# Mutating a nanobody against a GreA/GreB family elongation factor

The target is a GreA/GreB family elongation factor from Verrucomicrobiaceae.

Target sequence: MNSPLLSEADLARLESIHDLTSPPPQPSHEQRLALAGYLAFAAATDDPSSLDLRVGFGDEVILLSPSDATDDFRLRIVMPHEADPAEGRISVLAPVSLAVLGHEKGRVVSWQANGAMRQMRIAEVRKQREASLAPLSS

Starting nanobody, numbered sequentially along the chain: QVQLQESGGGLVQAGGSLRLSCAASGTIDSIDATGWYRQAPGKERELVAGIASNGRTFYADSVKSRFTISRDNAKNTVYLQMNSLKPEDTAVYYCAAVLQVSGPIFYWGQGTQVTVSS

The predicted pose of the binder on its target:
Amino acid sequence: MNSPLLSEADLARLESIHDLTSPPPQPSHEQRLALAGYLAFAAATDDPSSLDLRVGFGDEVILLSPSDATDDFRLRIVMPHEADPAEGRISVLAPVSLAVLGHEKGRVVSWQANGAMRQMRIAEVRKQREASLAPLSS
Amino acid sequence: QVQLQESGGGLVQAGGSLRLSCAASGTIDSIDATGWYRQAPGKERELVAGIASNGRTFYADSVKSRFTISRDNAKNTVYLQMNSLKPEDTAVYYCAAVLQVSGPIFYWGQGTQVTVSS
Repeated sequence: MNSPLLSEADLARLESIHDLTSPPPQPSHEQRLALAGYLAFAAATDDPSSLDLRVGFGDEVILLSPSDATDDFRLRIVMPHEADPAEGRISVLAPVSLAVLGHEKGRVVSWQANGAMRQMRIAEVRKQREASLAPLSS
Repeated sequence: QVQLQESGGGLVQAGGSLRLSCAASGTIDSIDATGWYRQAPGKERELVAGIASNGRTFYADSVKSRFTISRDNAKNTVYLQMNSLKPEDTAVYYCAAVLQVSGPIFYWGQGTQVTVSS
């Protein structure tokens, strides 16, 4: 199955970005069309067991090069206003995020960056845990 | 493996109309969205209108109510109907297609000039 599969909550997050009702930054002109294409292609489910091996918002994802297992890329896909690339939090609007979101562990994904095609395999998907907030101090 | 061919540009007086066409060929079943962009000299290329494969349309605020995007699936052609044209609409207009299967990947047409005289 080539179509990405999302939770209904993740679909709603993407819809809010496309409709320009989410917090800034708003999508660039190219990002908005790419998101529209993604939304036309993606499916959603209310069955959480269907998503155990699929990349969702907030999950830790490890990508590996098919030709060099020491070449990895680690990310969590987040809303655009939550992006912090230094901490590995990558906006859903980035090309790598749209290539990965909703796809299964083991899938080889491709995306275009700086005029070149990148290709990697989804090696790990570590599902987000809701209670990961650090305890408040003082 | 998608080729896009624009047509319908030209010179028109303010208040006039033009219809741009974007004919797609190649692996067109994989196109998930098609958009019209424009670029005026010295400005960034901006999205004017888009249509997704599920029929959803959207527009830049600057062209809402004046421009209409549509698709003829039998001809694999996306149209941009431009009414009430203004000199500010003068630009090279580009068609773009987005493919999600290997994506997102953009394919671009070569562009067509629209010039709106006052």

Every structure and outcome here is computed, and none has been confirmed by experiment.

## Design 1: V98T/V101L

In the binder's CDR3, V98 rests against target L33 and A34, and V101 against target F41. Provided V98T/V101L is present, the binder's predicted hold on the target loosens sharply.

T98 keeps only L33, while L101 trades F41 for a backbone hydrogen bond to target R107. Lost nonpolar contact may be the cost, though neither mutation is isolated. The starting nanobody remains the incumbent.

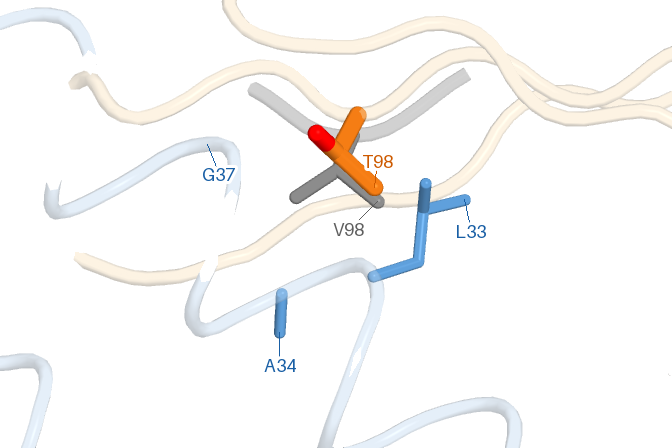
V98T beside target L33, A34 and G37, with the old side chain gray, the new one orange and target residues blue. Dashes in these pictures mark polar contacts in a single prediction; the text goes by what most predictions agree on, which may be fewer bonds.

## Design 2: A52F

Binder A52, in CDR2, sits against target A36. The A52F variant shows greatly reduced predicted binding.

No reliable bound arrangement emerges. A phenyl ring probably cannot fit where a methyl group meets the target helix, and A52 stays.

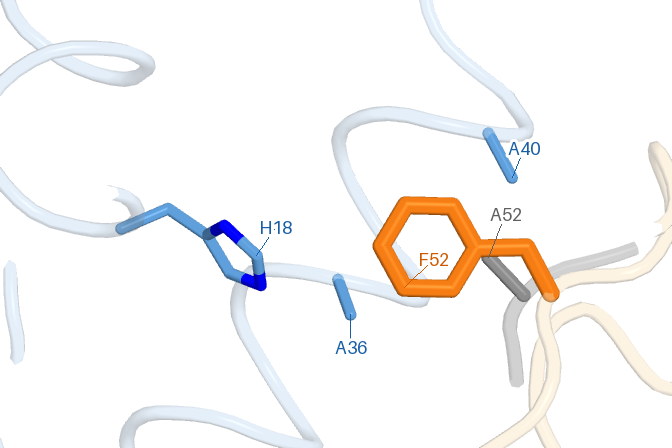
A52F with target H18, A36 and A40.

## Design 3: R56F/G103L

In CDR2, binder R56 forms salt bridges with target E15 and D19 and hydrogen-bonds to H18. In CDR3, G103 grazes target A99 and S110. If we introduce R56F/G103L, we see far looser predicted binding.

The binder's placement becomes uncertain. Losing the charge, crowding the loop or both could be responsible. Neither mutation is kept.

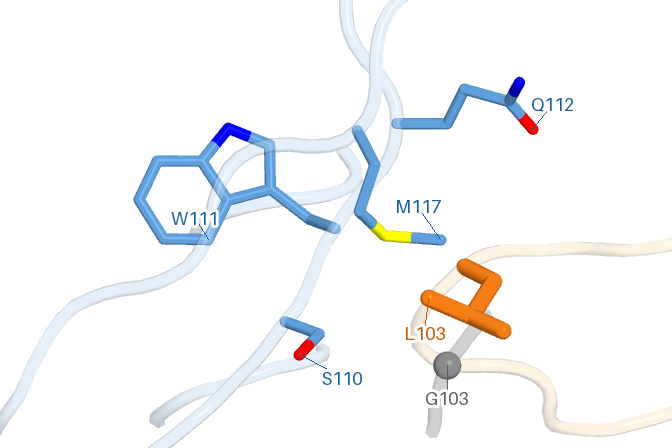
G103L with target S110, W111, Q112 and M117.

## Design 4: G50A

Binder G50, in CDR2, lies just within reach of target L33. With G50A present, the modelled hold weakens greatly.

The complex has no dependable geometry. Glycine may leave room for L33 that even a methyl group would obstruct, so the incumbent stands.

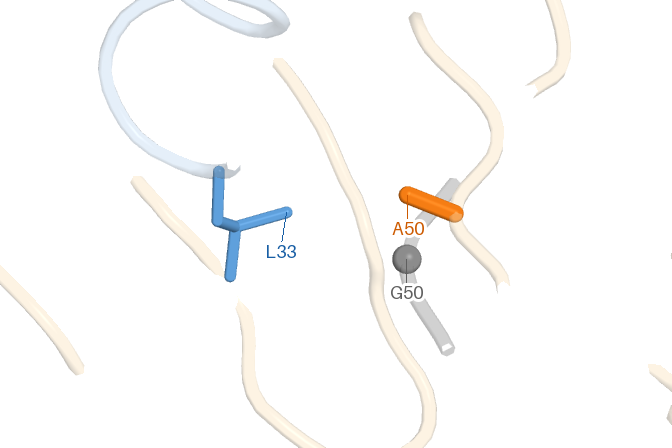
G50A with target L33.

## Design 5: N54W/Q100S

Binder N54, in CDR2, contacts target A40, and Q100, in CDR3, lies across target G37, Y38 and F41. The N54W/Q100S variant shows much weaker predicted binding.

The nanobody cannot be positioned with confidence. Tryptophan may be too bulky, or serine too short to reach the aromatic rings. Both mutations are dropped.

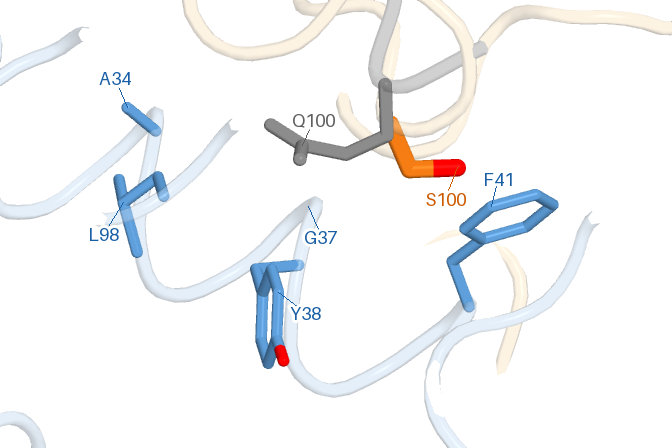
Q100S, laid onto the earlier design's pose, with target A34, G37, Y38, F41 and L98.

## Design 6: Q100M/S102A

Binder Q100 covers target G37, Y38 and F41, while S102, also in CDR3, brushes target S110, W111 and M117. If we introduce Q100M/S102A, we see tighter predicted binding, and this becomes the incumbent.

M100 keeps all three of glutamine's partners, and A102 lightly contacts S110 and M117, although binder R56 loses its salt bridge to target E15. Methionine offers similar reach without a polar amide, which plausibly suits the aromatic patch, but the credit cannot be divided between the mutations.

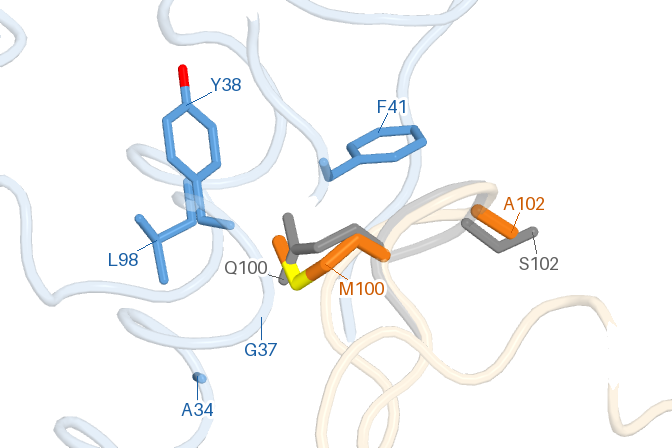
Q100M/S102A with target A34, G37, Y38, F41 and L98.

## Design 7: S53V/P104I

Binder S53, in CDR2, skims target A40, and P104, in CDR3, nestles against target P95 and A99. Provided S53V/P104I is present, the predicted hold loosens.

V53 still only skims A40. I104 meets target L98 instead of proline's partners, and binder V101 leaves target F41. Removing proline may reshape the loop, though valine could also contribute. Design 6 remains the incumbent.

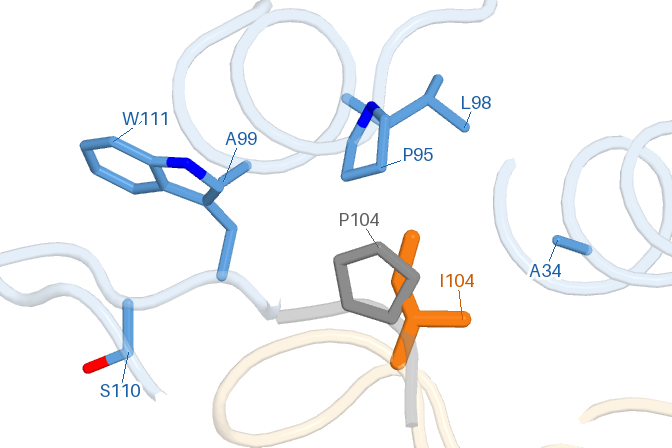
P104I with target A34, P95, L98, A99, S110 and W111.

## Design 8: R56N

In the incumbent, binder R56 pairs with target D19 and both hydrogen-bonds to and leans on H18. The R56N variant shows reduced predicted binding.

N56 makes no lasting contact with the target. Asparagine is short and neutral, so this acidic patch probably needs arginine's reach and charge, which phenylalanine also lacks in Design 3. R56 stays.

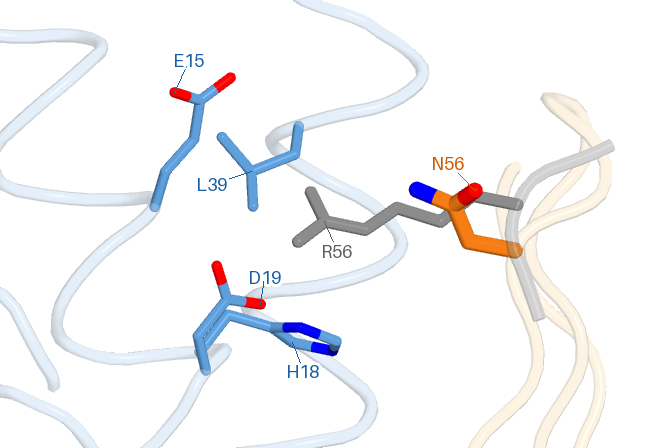
R56N with target E15, H18, D19 and L39.

## Design 9: G103A

Binder G103 makes only a glancing contact with target S110. If we introduce G103A, the computed binding is much looser.

A103 reaches target W111, but binder V101 loses target F41, and binder P104 shifts from target P95 to A34. The added methyl seems to displace the surrounding loop, and the mutation is discarded.

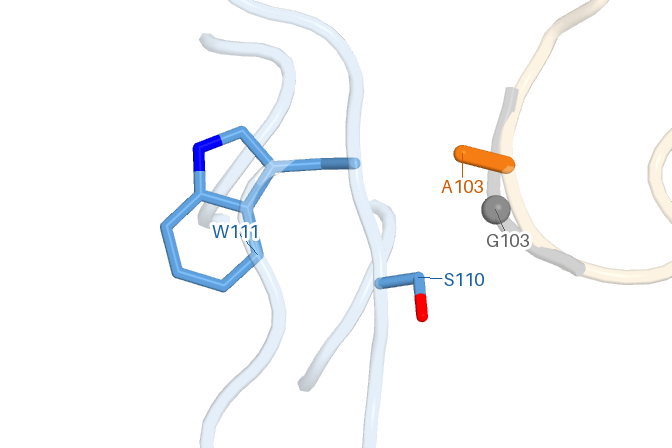
G103A with target S110 and W111.

## Design 10: G103N

The same binder glycine, at the edge of target S110, now becomes a polar residue. With G103N present, the predicted hold slackens severely.

N103 contacts target A99, and binder P104 again picks up target A34, while binder R56 loses its packing against target H18. Small, polar and (alongside R56F) bulky replacements all fare badly, suggesting that the loop needs glycine's compactness or backbone freedom. G103 stays.

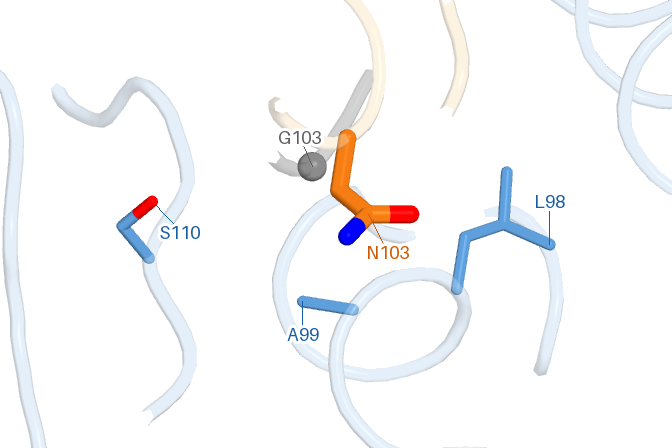
G103N with target L98, A99 and S110.

## Design 11: M100D

Binder M100 spans target G37, Y38 and F41. The M100D variant shows a large drop in predicted binding.

No trustworthy complex forms. Aspartate likely brings a poorly solvated charge to a nonpolar surface, and like serine it lacks the length of glutamine and methionine. The incumbent is unchanged.

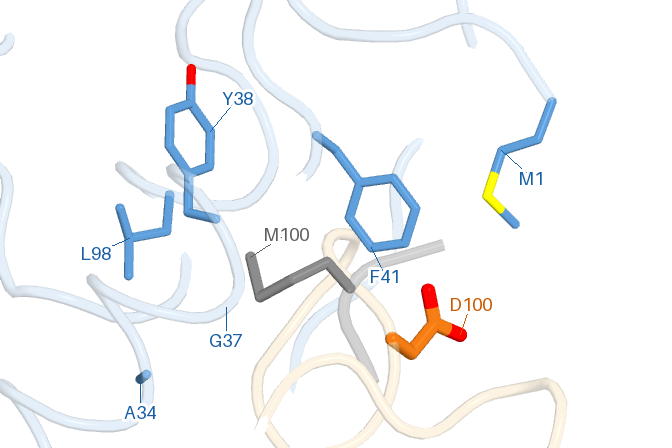
M100D with target M1, A34, G37, Y38, F41 and L98.

## Design 12: D32A

Binder D32, in CDR1, lies against target G37 and F41. If we introduce D32A, we see tighter predicted binding, and the mutation joins Q100M/S102A in a new incumbent.

A32 keeps both partners, probably sparing the cost of holding a carboxylate against nonpolar residues. Elsewhere, binder R56 regains target E15, binder M100 moves from target G37 to A34, and binder V101 exchanges target F41 for a backbone hydrogen bond to R107. That bond also appears in Design 1, so it is no guarantee of a gain.

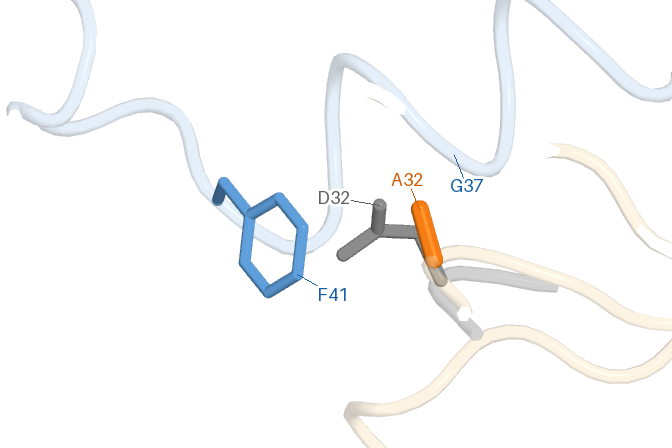
D32A with target G37 and F41.

## Design 13: S30F/Y59Q

Binder S30, in CDR1, has no consistent target partner, and Y59, in CDR2, only brushes target R32. Provided S30F/Y59Q is present, the modelled hold loosens.

F30 just reaches target F41, Q59 stays marginal, and binder P104 loses target A99. These small shifts do not clearly explain the decline. Design 12 remains the incumbent.

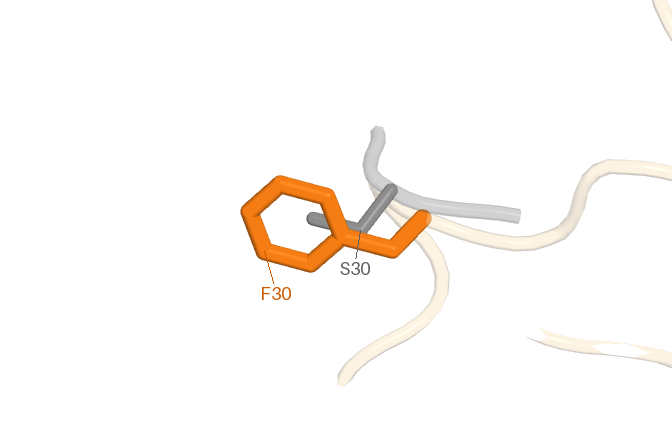
S30F, with no target residue close enough to be drawn.

## Design 14: P104I

Binder P104 now fits against target P95, L98 and A99. The P104I variant, this time without S53V, shows greatly reduced predicted binding.

I104 touches only L98, and binder M100, V101 and A102 lose contacts with target A34, R107 and V109, respectively. As in Design 7, proline's ring appears to hold CDR3 in a shape that isoleucine cannot maintain. P104 stays.

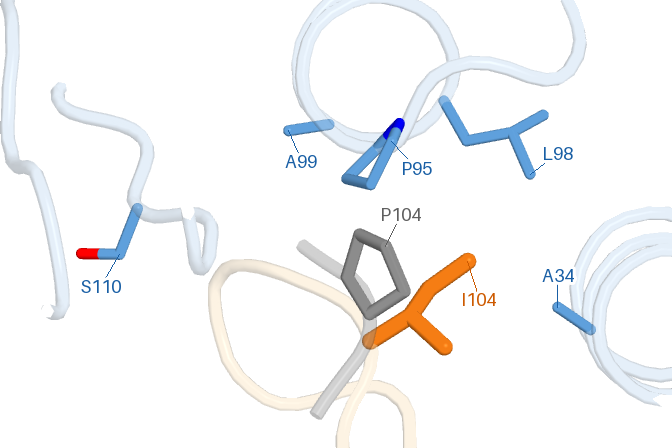
P104I with target A34, P95, L98, A99 and S110.

## Design 15: I31L/G35A

In CDR1, binder I31 has no regular target contact, and G35 grazes target L33. If we introduce I31L/G35A, we see far looser predicted binding.

L31 brushes target F41 and A35 presses against L33, while binder A102 loses its backbone hydrogen bond with target S110. Crowding at L33 may shift the binder, as suspected for G50A, but I31L could share the blame. Neither is kept.

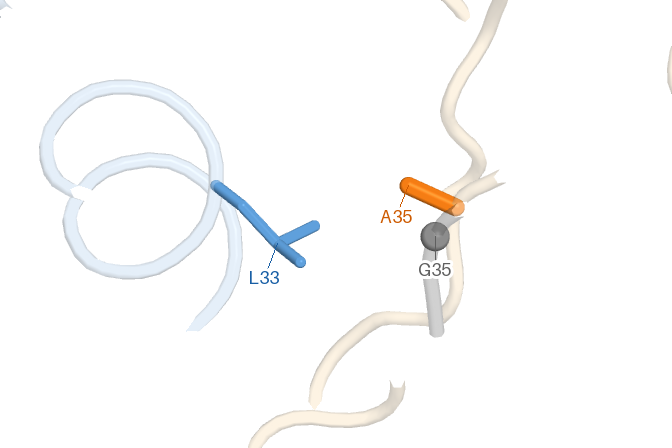
G35A with target L33.

## The resulting nanobody

The best overall is Design 12, carrying D32A/Q100M/S102A. It is predicted to bind far better than the starting nanobody, with a confidently modelled interface.

Final sequence: QVQLQESGGGLVQAGGSLRLSCAASGTIDSIAATGWYRQAPGKERELVAGIASNGRTFYADSVKSRFTISRDNAKNTVYLQMNSLKPEDTAVYYCAAVLMVAGPIFYWGQGTQVTVSS

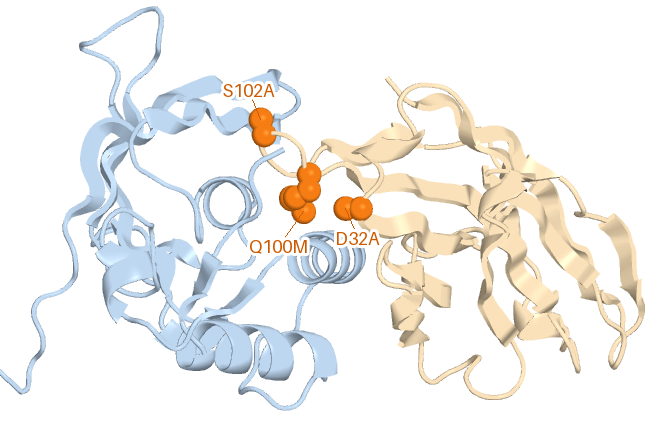
The whole final complex, with the target pale blue, the binder pale orange and side chains that differ from the start as orange spheres.

## What this target wants

The predictions favor a close, mostly nonpolar fit along the target helix running from H29 to F41. Binder A33, F58, V98 and F106 surround target L33, while framework Y37 and L47 hydrogen-bond to target H29. Near target F41, the preference is for a small, uncharged residue at binder position 32 and a long, neutral one such as methionine at 100.

On one flank, the predictions favor binder R56, long and positive, facing target E15, H18 and D19. On the other, they favor a CDR3 that retains G103 and P104, with proline against target P95, L98 and A99, and the backbones of binder V101 and A102 bonded to target R107 and S110.

They disfavor acidic residues at binder positions 32 and 100, and added bulk at G50, A52, G103 and possibly G35. A residue with little target contact is not necessarily free to change, since the space or flexibility it provides may be what lets its neighbours fit.